# Side-chain swaps in a nanobody against a Bacteroidales HU protein

A methionine in a loop between two helices was the landmark of this site, and the starting nanobody gathered hydrophobic side chains around it. It belonged to the target, an HU family DNA-binding protein from Bacteroidales.

Target sequence: MQVVIMPLRETTMKHKDLVAVLSEKTGMKAQQIESMIDDTVATMAKVLEGNDTIMISGFGSFDLRKKDGRISYNPTTKQRIMTAPKLVCGFKPSDILKDSIQKDYNE

Starting nanobody: QVQLQESGGGLVQAGGSLRLSCAASGNTDSNFFMGWYRQAPGKEREFVAAILLSGSTGYADSVKGRFTISRDNAKNTVYLQMNSLKPEDTAVYYCASGFLRYWGQGTQVTVSS

Structure prediction before any mutation:
């Protein structure tokens, strides 16, 4: 049993790190990048709140999905437990993104 | 798979104006970031202006107040209105999209004194 454990989720690019990477890449000041990210995120949130889909070419799509409520039984307490219906946000990667990730992994 | 074509460059006197255009074709549905960069002889390519799909804009300090970036989403075209031009604005101007993933071939702007 070898390289089974990959730390795919041990490294997180936080907001500040993303701003720094984009600032370096684009030559824009970090404050301008942060403002642009804030505007983008706010717009995406509004679209999703309206139950619309966001499609980003070459990356993927975001939508809301309804997760049905259910009733389950806790045999220890002998009680019925009700989980209310809720909305969850989903992301579906594009084929372009999946292929790009696989290419980098193979290299 | 985005193709960018700049136009509108040329020779102009200091204090004059030019309007650059960048027409995007191909898969352009979500070009969230479009921008202008320039490269003068013997210098590195530098940021000039950028515009997001939302209309939010950013400018380099050296052009702020003189240059205006805009976009026409129906035509997939980004514009750079350059006013009060100075000799130090002389450069090849490049259009970029996809956060610098795609580049045009450039258009020459020459400002004479």

None of these binders was made or tested, and all structures and outcomes are computed. Numbering is sequential along each chain and follows no antibody scheme.

That methionine, target M28, lay against binder F33, F47 and A50. Binder L52 rested on target M36, and binder F99 on target L22. Each mutant was built from and compared with the best design so far, called the reference.

## N to L at position 31 and L to G at position 100

The double swap of N to L at position 31 and L to G at position 100 ranked better than the start and became the reference. Position 31, in CDR1, had no lasting target contact before or after. In CDR3, L100 had only grazed target K25 and T26, and glycine gave that up. The gains lay elsewhere: binder F99 reached target T26, and binder S54 packed against and hydrogen-bonded to target T40. Removing the leucine may have let the binder settle, but neither swap was tried alone.

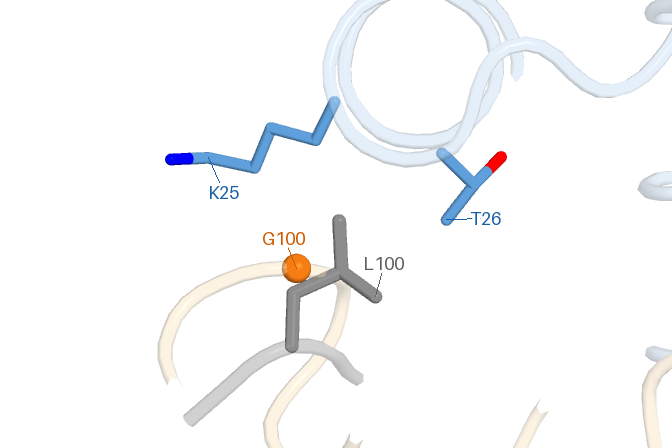
L to G at position 100 beside target K25 and T26, with the old side chain gray, the new one orange and target residues blue. Throughout, dashed lines are the polar contacts of just the one model drawn; the discussion ignores those that don't recur across predictions.

## L to W at position 53

Predicted affinity was far higher with L to W at position 53, and the swap was kept. The CDR2 leucine had merely brushed target M55, whereas tryptophan lay against target T40, M44 and I54. The broad indole probably covered a largely nonpolar surface between helix and strand that leucine could not span.

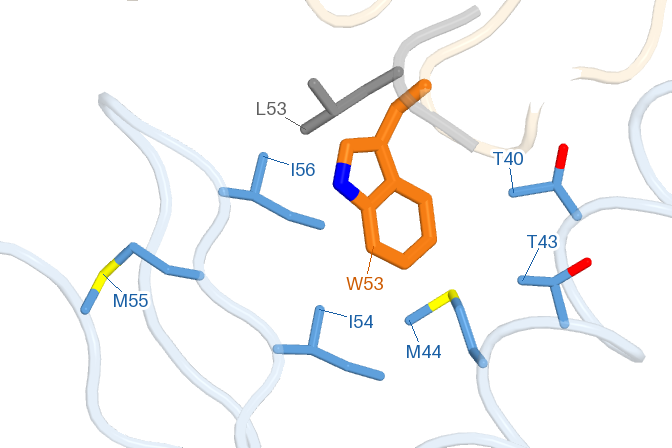
L to W at position 53, with target T40, M44, I54, M55 and I56.

## S to N at position 54 and G to S at position 58

Combining S to N at position 54 with G to S at position 58 had a strongly negative predicted effect. In the reference, binder S54 had hydrogen-bonded to target T40 and touched T43, while binder G58 skimmed target Q32 and M36. The mutant could not be placed reliably on the target. Both swaps added bulk, so crowding was plausible at either.

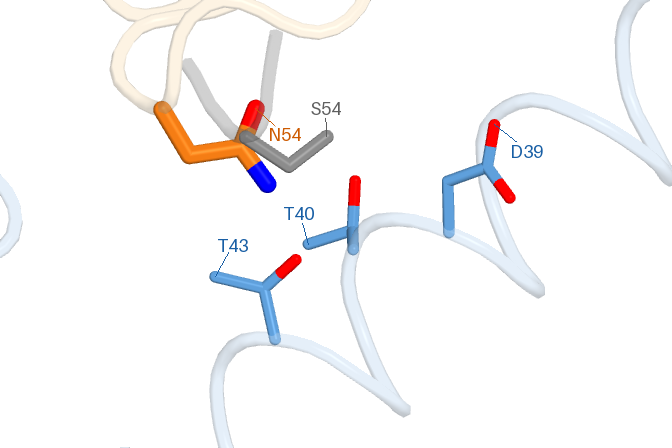
S to N at position 54, with target D39, T40 and T43.

## S to A at position 56

The mutant with S to A at position 56 ranked worse. Alanine still touched target M36 but lost the serine's packing and hydrogen bond with target D39. Binder F32 also came off target T40, and binder S54 off target T43. The hydroxyl, a good donor to a carboxylate, seemed to help seat CDR2.

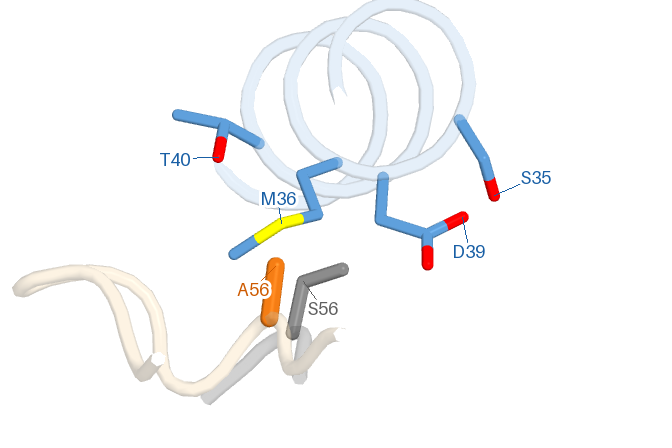
S to A at position 56, with target S35, M36, D39 and T40.

## D to F at position 29

Swapping D to F at position 29 was computed to be favorable, and this mutant became the reference. The aspartate had rested against target S57 and G58. Phenylalanine lay on target G58 and F59, and its backbone hydrogen-bonded to that of target S57. Binder N27 gained contact with target S57 and G58, and binder T28 with target I56.

In exchange, binder F32 left target I56, and binder W53 left target T40 and M44. An aromatic ring suits the flat backbone of a glycine and a neighboring phenylalanine, and the closer fit of CDR1 apparently outweighed the losses.

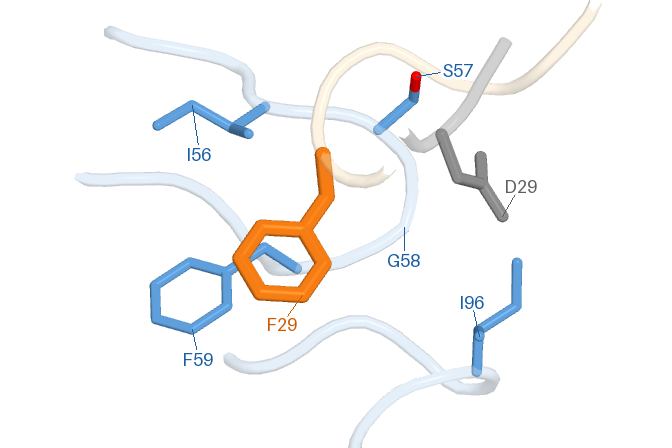
D to F at position 29, with target I56, S57, G58 and F59.

## S to E at position 56

With S to E at position 56, the design was far inferior by the score. No dependable binding geometry emerged. Since the serine had hydrogen-bonded to target D39, the likely trouble was a longer, negatively charged side chain facing another carboxylate.

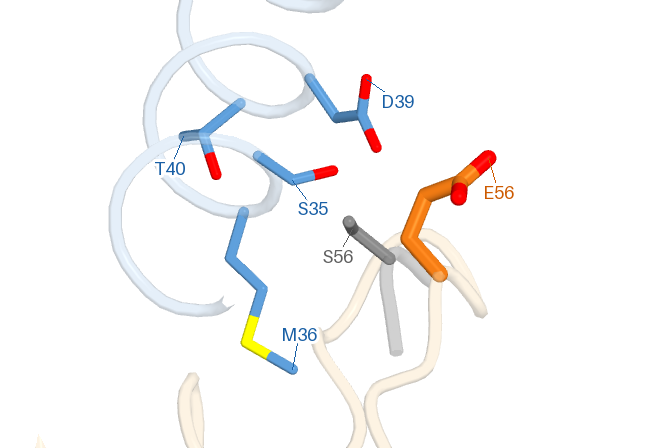
S to E at position 56, near target M36 and D39.

## A to Q at position 50

Predicted affinity was much lower after A to Q at position 50. The alanine methyl had sat against target M28, and the mutant gave no trustworthy complex. Glutamine was probably too long or too polar for that hydrophobic spot.

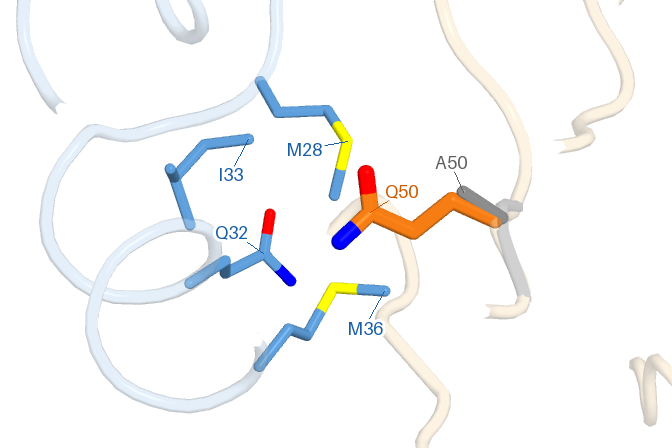
A to Q at position 50, laid onto the earlier design's pose, with target M28, Q32, I33 and M36.

## N to F at position 27 and A to L at position 50

Together, N to F at position 27 and A to L at position 50 ranked far worse. Binder N27 had touched target S57 and G58, and binder A50 target M28, but where their replacements lay was uncertain. Leucine may have crowded the methionine despite being nonpolar, although the new phenylalanine could also have been responsible.

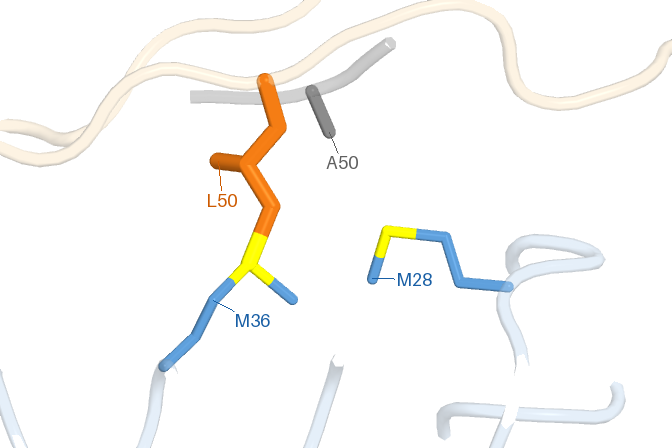
A to L at position 50, with target M28 and M36.

## L to Y at position 52

The swap of L to Y at position 52 was computed to be highly unfavorable. Leucine had made a nonpolar contact with target M36, and with tyrosine the binder found no convincing placement. A rigid ring tipped with a hydroxyl may not have fitted against the helix.

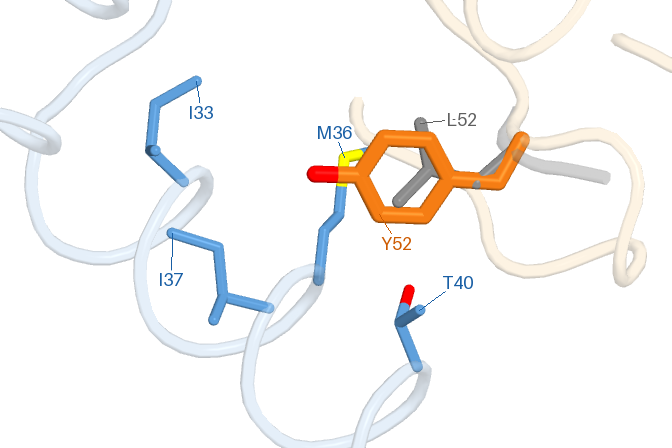
L to Y at position 52, with target I33, M36, I37 and T40.

## G to R at position 58

The predicted effect of G to R at position 58 was negative. Where the binder's glycine had hardly met the target, arginine lay along target M28, Q32, S35 and M36, hydrogen-bonded to S35 and formed a salt bridge with D39. Binder F29 also gained target I56, and binder F33 target M36.

However, binder S54 lost its hydrogen bond and packing with target T40, and binder S56 left target M36. The new contacts perhaps failed to repay the cost of disturbing CDR2 and immobilizing a long, charged side chain.

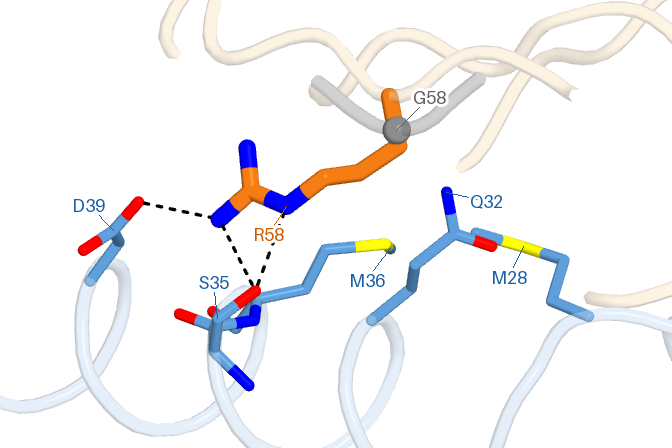
G to R at position 58, with target M28, Q32, S35, M36 and D39.

## F to D at position 29 and F to R at position 33

A mutant carrying F to D at position 29 and F to R at position 33 ranked far worse. It had no reliable pose. Binder F29 had lain on target G58 and F59, and binder F33 on target T26 and M28. Earlier designs had docked with D29, so the loss of the pose pointed to R33, which presumably put a charge against the methionine.

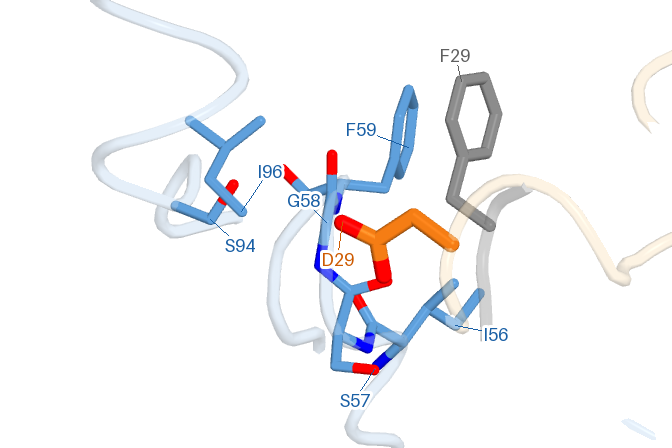
F to D at position 29, laid onto the earlier design's pose, with target S57, G58 and F59.

## F to D at position 32

Changing F to D at position 32 made predicted affinity far lower. The ring had leaned on target T40, whereas aspartate made no persistent contact, and binder S54 lost its hold on T40 too. The phenylalanine may therefore have supported the neighboring CDR2 as well as covering the threonine.

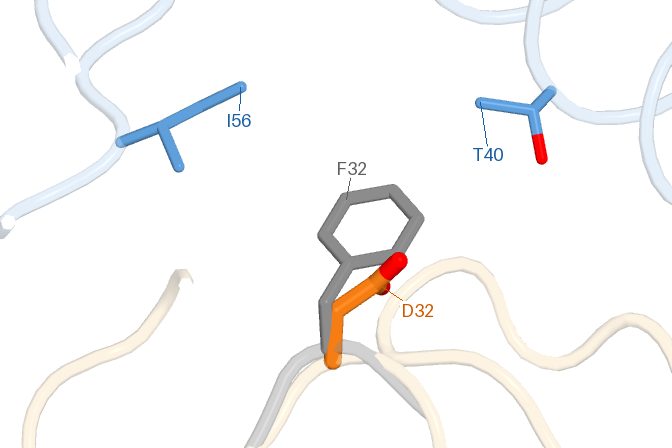
F to D at position 32, with target T40 and I56.

## F to Y at position 29

The ranking was about the same with F to Y at position 29, so the reference kept phenylalanine. Tyrosine preserved the backbone hydrogen bond to target S57 and the contacts with target G58 and F59. The ring seemed to be what mattered, with the hydroxyl adding little.

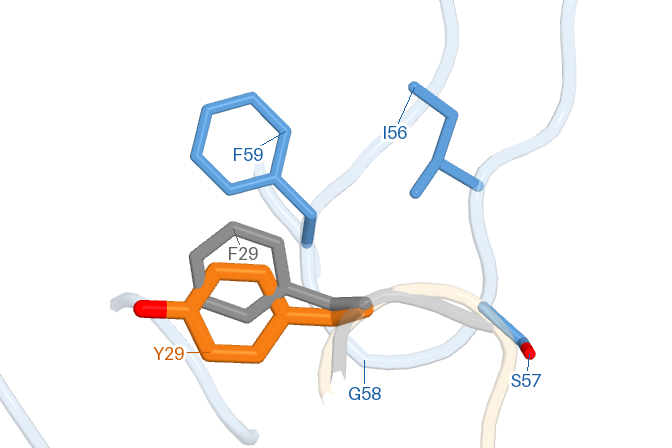
F to Y at position 29, with target I56, S57, G58 and F59.

## F to Y at position 99

The swap of F to Y at position 99 was computed to be roughly neutral and was not kept. Either ring lay against target L22 and T26, suggesting room for a hydroxyl but no useful partner for it.

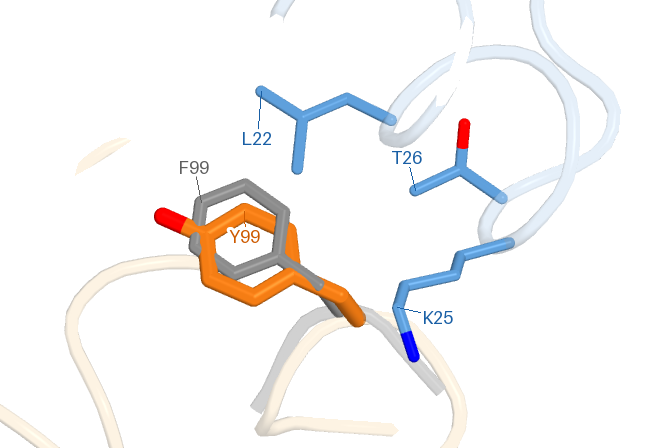
F to Y at position 99, with target L22, K25 and T26.

## N to D at position 27

Predicted affinity hardly moved with N to D at position 27, and asparagine stayed. The similarly shaped aspartate touched the same target residues, S57 and G58. Its charge was tolerated, perhaps because it remained exposed to water.

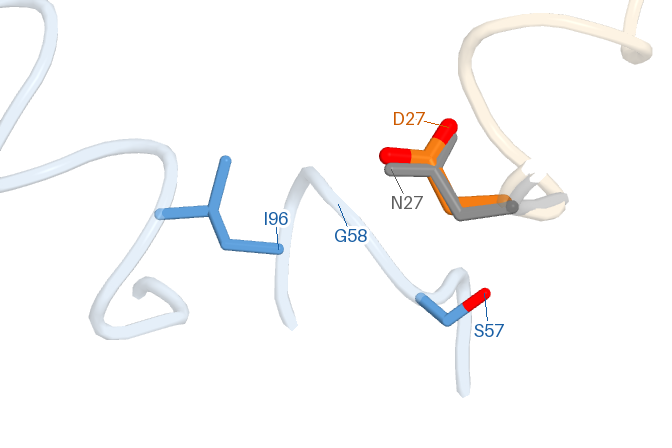
N to D at position 27, with target S57, G58 and I96.

## T to N at position 28 and S to H at position 54

Pairing T to N at position 28 with S to H at position 54 was inferior by the score. Asparagine retained the threonine's contacts with target I56 and S57 and added a hydrogen bond to the S57 backbone, while binder F29 gained target I56. Histidine touched target D39 and T40 but lacked the serine's hydrogen bond to T40, and binder S56 slipped off target M36. The losses clustered in CDR2, making histidine the likelier cause, though no mutant isolated it.

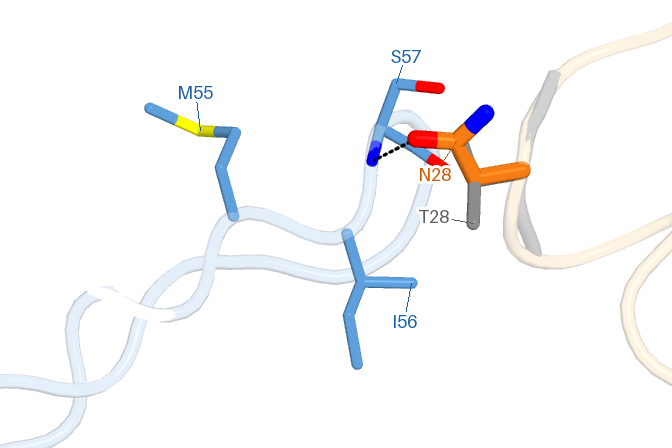
T to N at position 28, with target M55, I56 and S57.

## S to F at position 56

With S to F at position 56, the mutant ranked worse. The ring spread over target S35, M36 and D39 but could not replace the serine's hydrogen bond to D39, and binder S54 lost contact with target T40. Taken with alanine and glutamate, this suggested that the position needed a small hydrogen-bond donor.

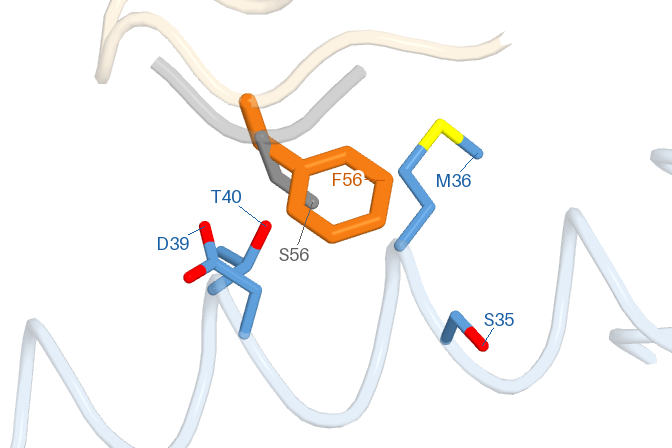
S to F at position 56, with target S35, M36, D39 and T40.

## A to S at position 50

The predicted effect of A to S at position 50 was strongly negative. Alanine had touched target M28, and with serine no credible complex remained to show why so small a change cost so much. Serine and glutamine both added polarity, and they and leucine all added size, so a tight, nonpolar space was a reasonable inference.

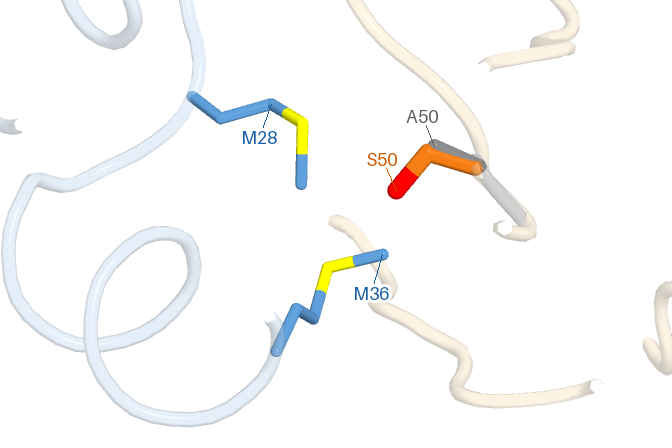
A to S at position 50, laid onto the earlier design's pose, with target M28 and M36.

## The final design

The best design overall carried N to L at position 31, L to G at position 100, L to W at position 53 and D to F at position 29. It ranked far better than the start, and its interface was predicted with moderate confidence.

Final nanobody: QVQLQESGGGLVQAGGSLRLSCAASGNTFSLFFMGWYRQAPGKEREFVAAILWSGSTGYADSVKGRFTISRDNAKNTVYLQMNSLKPEDTAVYYCASGFGRYWGQGTQVTVSS

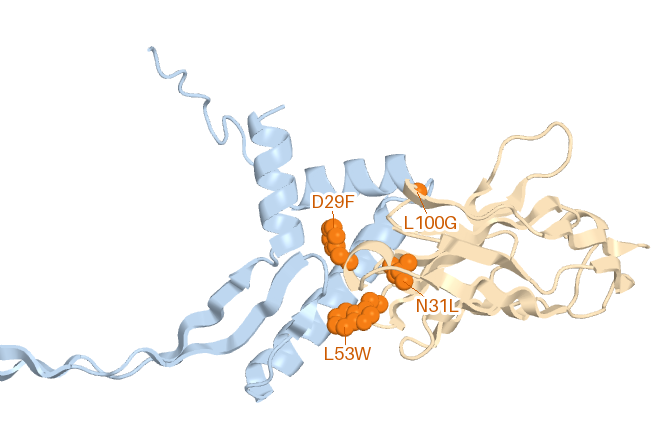
The whole final complex, with the target pale blue, the binder pale orange and side chains that differ from the start as orange spheres.

## What this target wants from a binder

The predictions favored aromatic side chains facing the target's strands and the loop between them: binder W53, finally resting on target I54 and I56, and F or Y at binder position 29 on target G58 and F59. The backbones of binder T28 and F29 paired with target S57. Along the helix, the preferred arrangement put binder L52 on target M36 and binder F32 on target T40, with small hydroxyls at binder positions 54 and 56 bonding to target T40 and D39, respectively.

Around target M28, the predictions favored keeping binder A50 and probably F33, while F or Y served at binder position 99 against target L22 and T26. The framework contacts of binder Y37, F47 and D61 with target T26, M28 and K29 persisted but were never varied, as was true of binder Y59 with target Q32.

The predictions argued against bulk or polarity at binder position 50, tyrosine at 52, acids at 32 and 56, and probably arginine at 33. Larger side chains at binder positions 54, 56 and 58 appeared only in mutants that ranked worse, even when they touched more of the target.